# Antibody replacements against a Micromonospora RICIN domain-containing protein

Target, a RICIN domain-containing protein from Micromonospora: MGSEKPDGVRPTADVPPDAGAPHSPEPDLSTGTVSPAPPKPGDRIVGVASNRCLDIKDLGAPGSPRLLIRDCLASRDRNQLWTLGSDQSIRLAGRCMDVANASSDDGAVVQLTDCNGTPAQKFRLNEERQLVNVSSGKCLDVVDGRTENGAPVQQWTCDDTTDNQKWVLR

Starting antibody Fv, numbered sequentially along each chain: VH: EVQLVESGGGLVQPGGSLRLSCAASGFTLSNLPMHWVRQAPGKGLEWVAYIMADTGNTYYADSVKGRFTISADTSKNTAYLQMNSLRAEDTAVYYCARGTFERGHIRRGLAYWGQGTLVTVSS VL: DIQMTQSPSSLSASVGDRVTITCRASQSIRKDLAWYQQKPGKAPKLLIYSASRLQSGVPSRFSGSRSGTDFTLTISSLQPEDFATYYCQQYYGLFIYTFGQGTKVEIK

Predicted starting complex, target first:
Amino acid sequence: MGSEKPDGVRPTADVPPDAGAPHSPEPDLSTGTVSPAPPKPGDRIVGVASNRCLDIKDLGAPGSPRLLIRDCLASRDRNQLWTLGSDQSIRLAGRCMDVANASSDDGAVVQLTDCNGTPAQKFRLNEERQLVNVSSGKCLDVVDGRTENGAPVQQWTCDDTTDNQKWVLR
Amino acid sequence: EVQLVESGGGLVQPGGSLRLSCAASGFTLSNLPMHWVRQAPGKGLEWVAYIMADTGNTYYADSVKGRFTISADTSKNTAYLQMNSLRAEDTAVYYCARGTFERGHIRRGLAYWGQGTLVTVSS
Amino acid sequence: DIQMTQSPSSLSASVGDRVTITCRASQSIRKDLAWYQQKPGKAPKLLIYSASRLQSGVPSRFSGSRSGTDFTLTISSLQPEDFATYYCQQYYGLFIYTFGQGTKVEIK
């Protein structure tokens, strides 16, 4: 059977024959030091309606900056690389996504603040691609269905027919 | 009221080029996704291209990738489809379309369509 | 690509008949499926979004349903204005949408 075909080129996790090519593979060996794995860089959280990324209004400002959507950055090394923790937290720059004041209200601000372990900082991505706050049972929502750069993000009653509450990881 | 009006269709030889326009009114094009969908005579609907004008993000069906370019001029509230290296199978009515982007009703199902413009690629 | 397989390709029916059209997705698209009606020489008209929700202004004789990757459009009592071609379309992908091949509903 001709199974040799080729998928396209693959990055380094692939089976490059690279591993066998140069004569130089070092004897060194990977016998050396065991290094800790580097931290995973995180994922962009992309709004289905806007094709824009969850971002922070002003990461350097004092206080708890509000979440917004913004053009996705090619490098992913700015305010758009979120880490979803096994504790249901969503983290950026060592801080946590948070529903302000643990509010259960529609329109509550969603912000980045110090991690505190409370249900207001816990989120679950459901099968309809909504991010649901554990404390309120409500959804991460782009205010008024806006799609433009800088549109703010809020908590709102979940509606799985509206795309401004739907998110994908990239 | 939302309106989309296509123009620029016509007869062109294989290998030729043509530029279609989609003039939008009743909304600002720059912050809504817009699509081109085509329909060959007697055939079904085929999605062609996507643009988000204010980011410049574009995507294409494999059947047109490399030959067609979608763009927008936000000062004219108009989207464009530049079609190069045209082939007989590109003969179709070309529609521009968009979803619903109103407060409380954000749906990517294509609720708004233009009337279509016919492109005929024939020797 | 997500393929949408629509059946039948055509059908003949009489006014008052119950009409059922099916569409199958090649992978899960959740409920991100729309149904369109198109009459000759006209642009498509959106009937159903989110698999089962009626678009504003669409008569209640139209309904949509989902079972897994199988989707159904039903016209409960066919009217003279319902003779048209119907298309399903997935919008689960962020950018790439695909249509079924269409079902032409003709007068018997």

All structures and binding effects described here were predicted, not measured.

## Heavy-chain F101E/R103D and light-chain S50L/Y92E

In CDR-H3, heavy-chain Phe101 and Arg103 rested against target Thr147 and Asp144, respectively. Light-chain Ser50 (CDR-L2) touched target Thr161, while light-chain Tyr92 (CDR-L3) lay against target Arg129 and hydrogen-bonded to it through its own backbone.

Together, the four replacements were predicted to weaken binding, so the starting design was kept. The variant could not be placed reliably on the target, and no single replacement could be blamed.

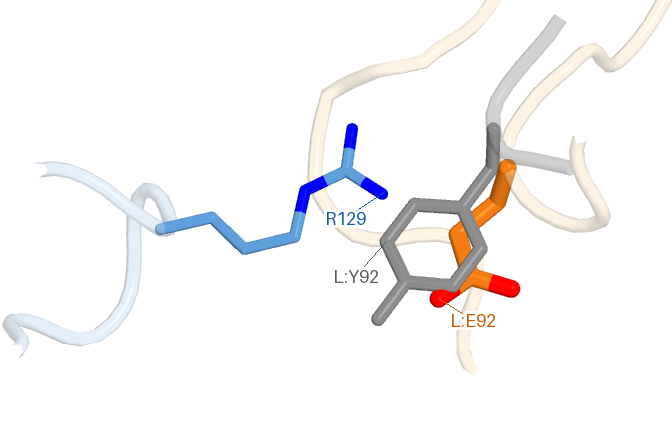
Light-chain Y92E beside target Arg129, overlaid on the earlier pose, with the old side chain gray, the new one orange and the target blue. Only one of the repeated predictions is pictured each time, with dashes for its possible hydrogen bonds; the text counts only contacts that most of the models share.

## Heavy-chain M52F

This replacement put a rigid ring in place of flexible Met52, which sat against target Ser50 from CDR-H2. The variant came out behind the starting design in the prediction. Its contacts were uncertain, though a ring may fit less easily here than a bendable chain.

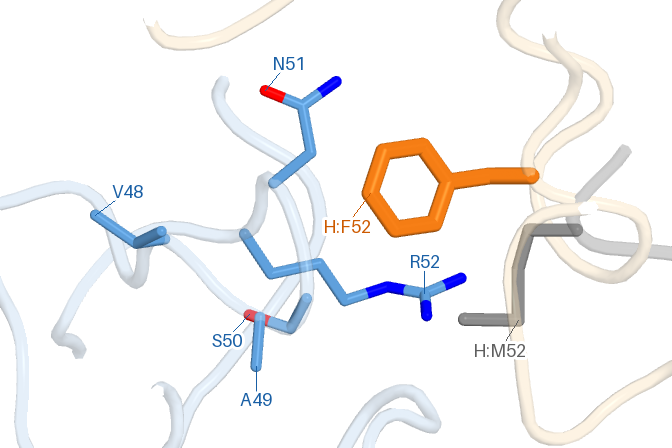
Heavy-chain M52F near target Ala49, Ser50 and Asn51.

## Heavy-chain R107Y

Tyrosine replaced Arg107 of CDR-H3, which only grazed target Thr161 and Asp163. The modelled interaction got weaker, and arginine stayed. No dependable pose emerged, but removing a positive charge beside an acidic target loop may have cost attraction, which can act without close contact.

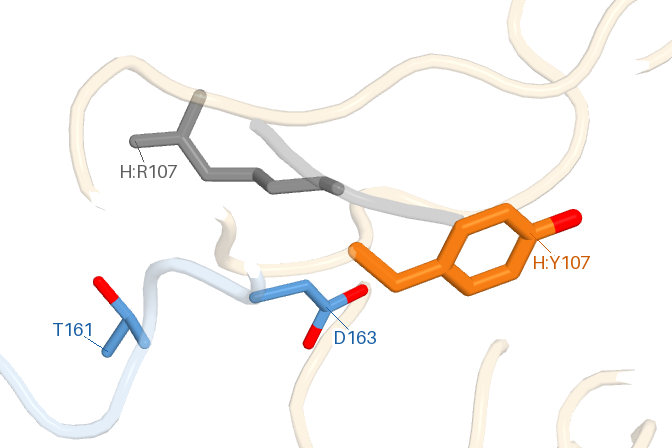
Heavy-chain R107Y overlaid on the earlier pose, near target Thr161 and Asp163.

## Heavy-chain T55I/N57S/Y59S/I106F

In CDR-H2, Thr55 brushed target Arg52 and Asp71, while Asn57 and Tyr59 just reached target Asn51. Ile106 in CDR-H3 was more involved, nestling among target Ala49, Gly145, Asp163 and Asn164, with backbone hydrogen bonds to target Thr162 and Asp163.

The variant underperformed the starting design in silico and had no trustworthy pose. Crowding by phenylalanine was a plausible cause, but its effect could not be separated from the others.

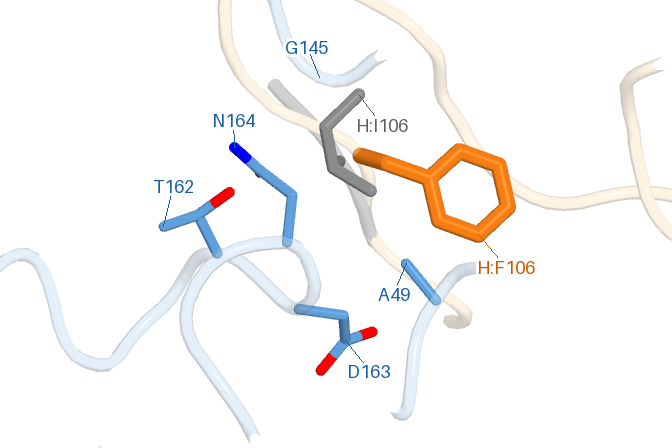
Heavy-chain I106F among target Ala49, Gly145, Thr162, Asp163 and Asn164.

## Heavy-chain D54H

Asp54 in CDR-H2, which formed a salt bridge with target Arg52, became histidine. The prediction pointed to a probable loss, so the starting design remained in place. The new geometry was unresolved, but histidine lacks the negative charge that the bridge requires.

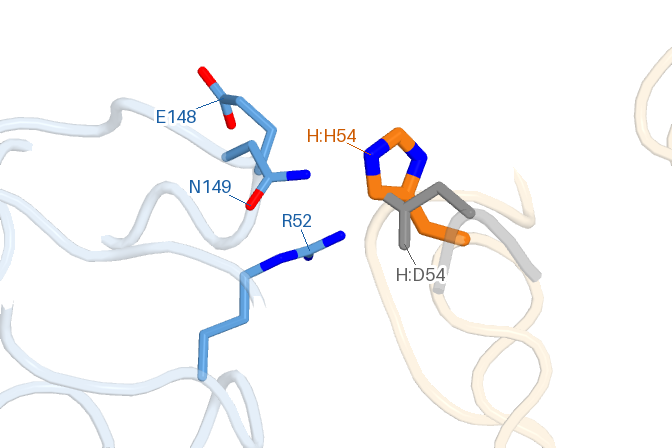
Heavy-chain D54H near target Arg52, Glu148 and Asn149.

## Heavy-chain F101R

Arginine replaced the CDR-H3 phenylalanine that leaned on target Thr147. This was predicted to strengthen binding, and the variant became the best design so far.

Arg101 lay against target Gly145 and hydrogen-bonded to its backbone. Heavy-chain Gly104 gained a backbone hydrogen bond to target Asn164, while heavy-chain Ile106 lost its bond to target Thr162. A long hydrogen-bond donor probably suited this polar loop better than a nonpolar ring.

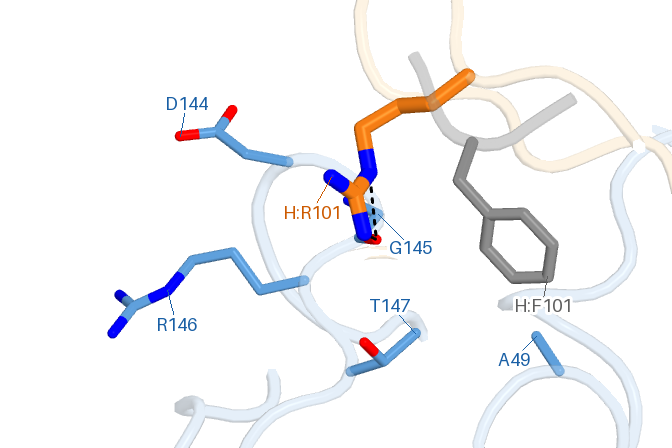
Heavy-chain F101R beside target Asp144, Gly145, Arg146 and Thr147.

## Heavy-chain N57K/T58P/I106N and light-chain R53K

In CDR-H2, Asn57 skimmed target Asn51, and Thr58 had no lasting contact. Heavy-chain Ile106 sat against target Ala49 and Gly145, its backbone bonded to target Asp163 and Asn164. Light-chain Arg53 (CDR-L2) touched target Thr161.

The variant fell far behind the F101R design in the prediction and was dropped. Without a reliable pose, the cause stayed open: proline may have strained CDR-H2, or polar asparagine may have suited isoleucine's niche poorly.

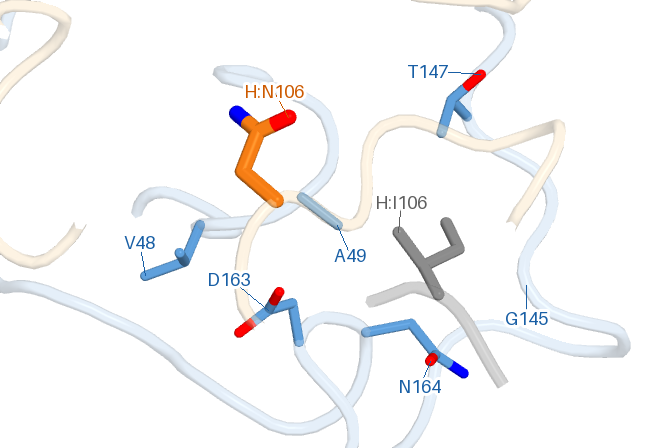
Heavy-chain I106N overlaid on the earlier pose, among target Ala49, Gly145, Asp163 and Asn164.

## Heavy-chain N31S

Serine replaced Asn31 of CDR-H1, whose backbone hydrogen-bonded to target Thr147. Predicted binding was essentially unchanged, and the replacement was not carried forward. Ser31 made the same bond, presumably because a backbone contact depends little on the side chain.

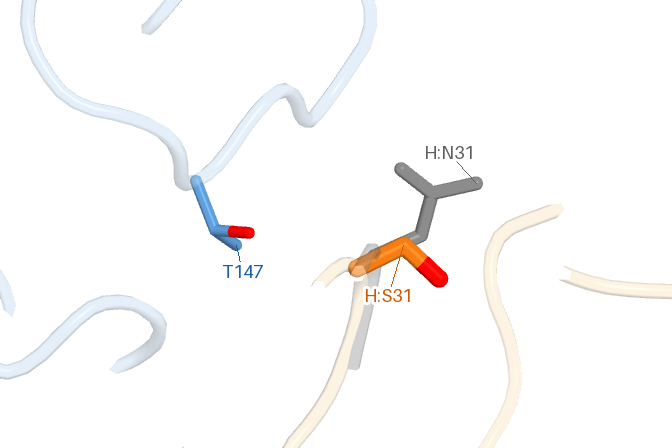
Heavy-chain N31S beside target Thr147.

## Light-chain Y92D

Tyr92 in CDR-L3, which met target Arg129 through close contact and a backbone hydrogen bond, became aspartate. The variant outperformed the F101R design in silico and succeeded it as the best design so far.

Asp92 formed a salt bridge with target Arg129, while light-chain Asp32 lost its own bridge to that residue. The pose shifted, bringing heavy-chain Thr55 against target Asp71 and letting heavy-chain Arg101 hydrogen-bond to target Thr147. The new charge pair probably helped. Glutamate had been tried here only alongside three other replacements, so that earlier loss did not rule out an acid.

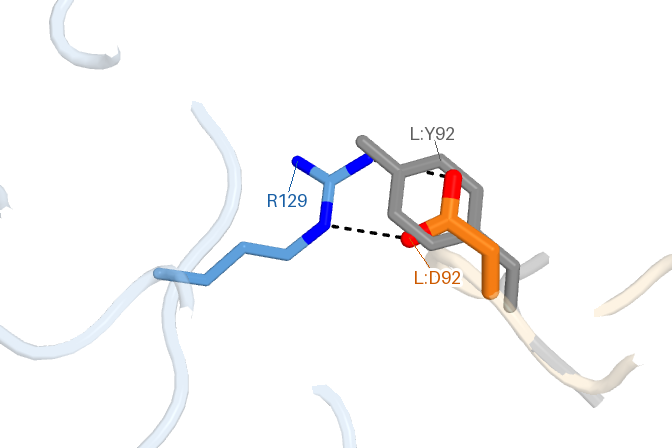
Light-chain Y92D beside target Arg129.

## Heavy-chain Y50F/D54E/I106V and light-chain S50G

Heavy-chain Tyr50 (CDR-H2) lightly touched target Ser50 and Asn51, and heavy-chain Asp54 paired with target Arg52. Heavy-chain Ile106 fitted against target Ala49, Gly145 and Asp163, while light-chain Ser50 met target Thr161.

With all four replaced, the modelled interaction got stronger, making this the best design so far. Glu54 kept the salt bridge and also reached target Glu148. Val106 retained the backbone bonds and sat against target Ala49, Gly145 and Asn164. Phe50 and Gly50 made only marginal contact, but light-chain Arg53 gained a salt bridge to target Asp159 and a hydrogen bond to target Thr161. The longer acid or the smaller side chains may have improved the fit, though none could be credited alone.

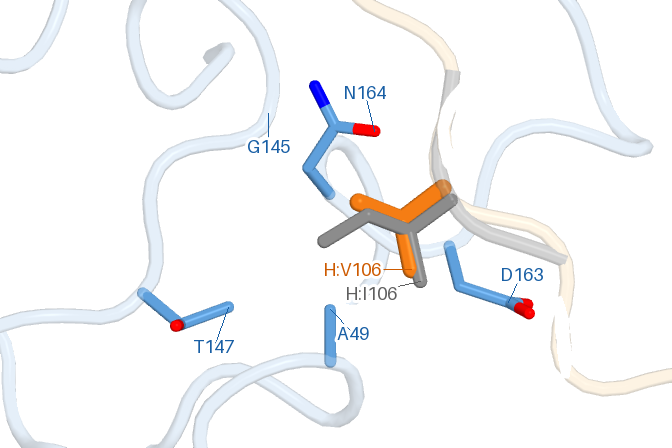
Heavy-chain I106V among target Ala49, Gly145, Asp163 and Asn164.

## Light-chain F95D

Aspartate replaced Phe95 of CDR-L3, which by now lay against target Arg170. The result was a predicted loss, and phenylalanine was retained. Asp95 did form a salt bridge with that arginine, but charged groups must shed water to pair, and the bridge may not have made up for the lost ring contact.

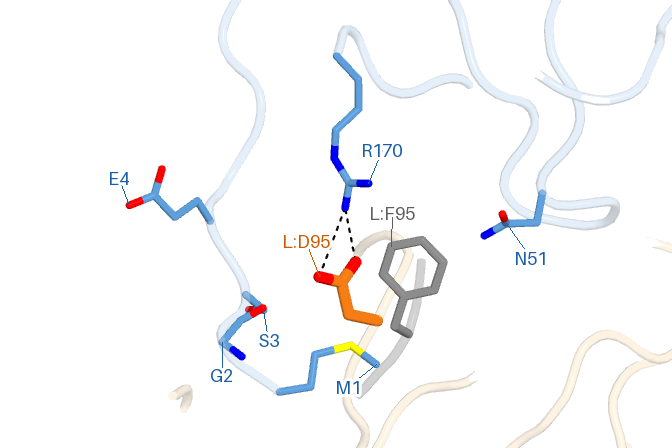
Light-chain F95D near target Asn51 and Arg170.

## Heavy-chain E54L

Glu54 in CDR-H2, bridged to target Arg52 and touching target Glu148, became leucine. This was predicted to weaken binding and was not kept. Leu54 scarcely reached either residue. Together with the probable loss from histidine, this suggested that the position needed a negative charge.

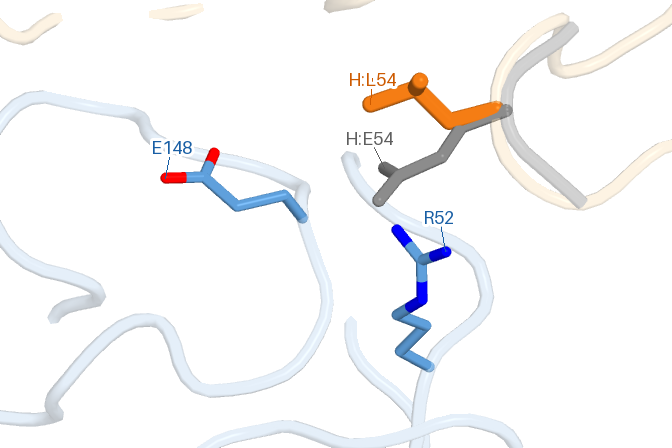
Heavy-chain E54L near target Arg52 and Glu148, with the old binder overlaid on the new pose.

## Heavy-chain V106L

Leucine replaced Val106, the CDR-H3 residue tucked among target Ala49, Gly145 and Asn164. The variant came out far behind in the prediction, so valine stayed.

Leu106 kept the backbone bonds to target Asp163 and Asn164 but no longer fitted closely against the latter. That small difference hardly explained so large a loss. The niche may prefer side chains that branch next to the backbone, as valine and isoleucine do.

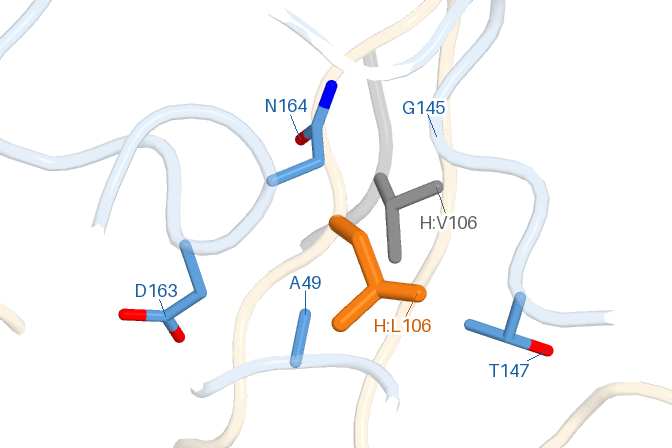
Heavy-chain V106L among target Ala49, Gly145, Asp163 and Asn164.

## Heavy-chain H105R

His105 in CDR-H3, which touched and hydrogen-bonded to target Thr162, became arginine. In silico, the variant underperformed the best design so far. Arg105 kept the contact but lost the hydrogen bond, which perhaps outweighed the new contacts of heavy-chain Arg101 with target Asp144 and Arg146.

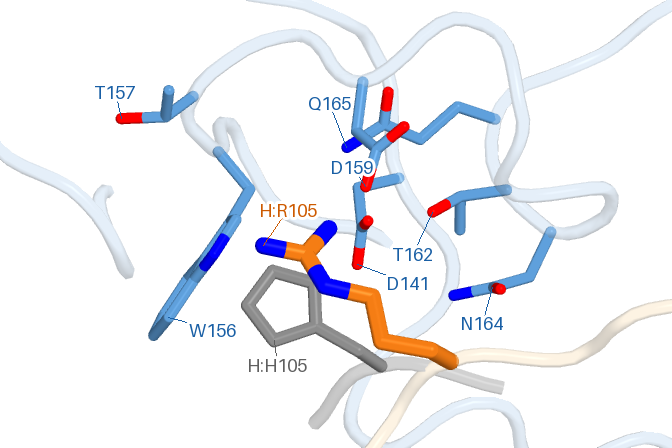
Heavy-chain H105R near target Asp159, Thr162 and Asn164.

## Heavy-chain E54D/T55N/H105R/L110F

In CDR-H2, Glu54 engaged target Arg52 and Glu148, and Thr55 grazed target Arg52 and Asp71. In CDR-H3, His105 bonded to target Thr162, while Leu110 made no consistent contact.

The modelled interaction got much weaker, and the variant was discarded. Its placement was too uncertain to interpret. H105R had been unfavorable alone and likely contributed, but the other replacements' shares were unknown.

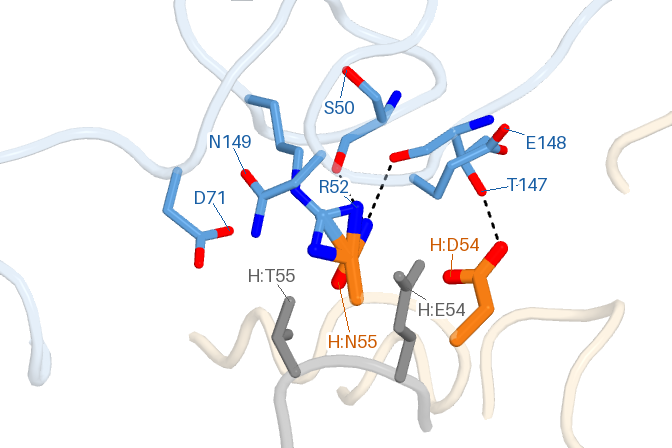
Heavy-chain E54D/T55N near target Arg52, Asp71 and Glu148.

## Light-chain L94Y

Tyrosine replaced Leu94 of CDR-L3, which covered target Val46, Val48, Val168 and Arg170. A large predicted loss followed, and leucine was kept.

Tyr94 contacted only target Val46 and Val168. The pose shifted, light-chain Lys31 lost its backbone hydrogen bond to target Glu128, and light-chain Phe95 left target Arg170. The larger ring probably fitted the valine patch poorly and displaced its neighbors.

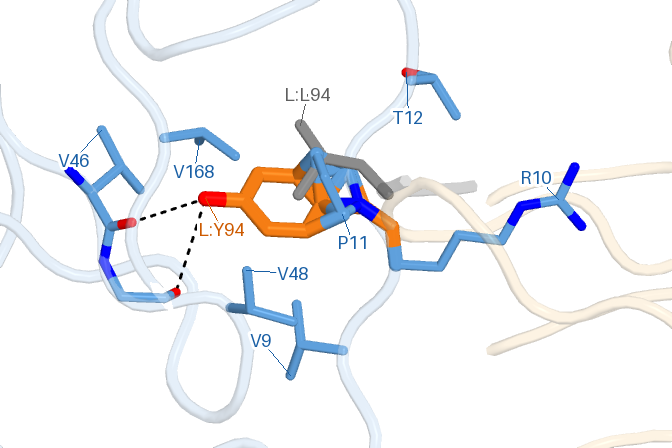
Light-chain L94Y near target Val46, Val48 and Val168, with the old binder overlaid on the new pose.

## The final design and what the predictions favor

The overall best design carried heavy-chain Y50F/D54E/F101R/I106V and light-chain S50G/Y92D. It came out far ahead of the start in the prediction, with moderate confidence in its modelled interface.

Final sequence: VH: EVQLVESGGGLVQPGGSLRLSCAASGFTLSNLPMHWVRQAPGKGLEWVAFIMAETGNTYYADSVKGRFTISADTSKNTAYLQMNSLRAEDTAVYYCARGTRERGHVRRGLAYWGQGTLVTVSS VL: DIQMTQSPSSLSASVGDRVTITCRASQSIRKDLAWYQQKPGKAPKLLIYGASRLQSGVPSRFSGSRSGTDFTLTISSLQPEDFATYYCQQYDGLFIYTFGQGTKVEIK

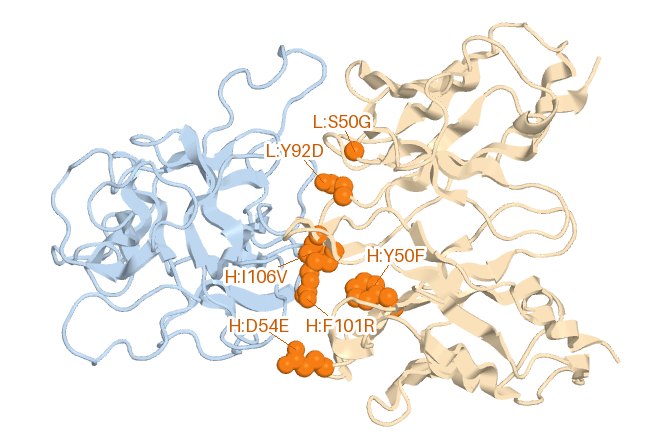
The final complex, with the target pale blue, the binder pale orange and side chains that differ from the start as orange spheres.

In the heavy chain, the predictions favor a CDR-H3 whose backbone bonds to target Asp163 and Asn164, with a compact residue such as valine at 106, arginine at 101 and histidine at 105. Positive charges face the target's acidic loop: heavy-chain Arg107 and light-chain Arg53 pair with target Asp159, light-chain Lys31 with target Asp160, and heavy-chain Arg108 with target Asp163.

Around that core, they favor an acid at heavy-chain 54 for target Arg52, aspartate at light-chain 92 for target Arg129, and nonpolar light-chain Leu94 and Phe95 over the target's valine patch and Arg170. They disfavor rings at heavy-chain 52 and light-chain 94, leucine at heavy-chain 106, removing the charge at heavy-chain 54 or 107, and trading the ring of light-chain Phe95 for a salt bridge.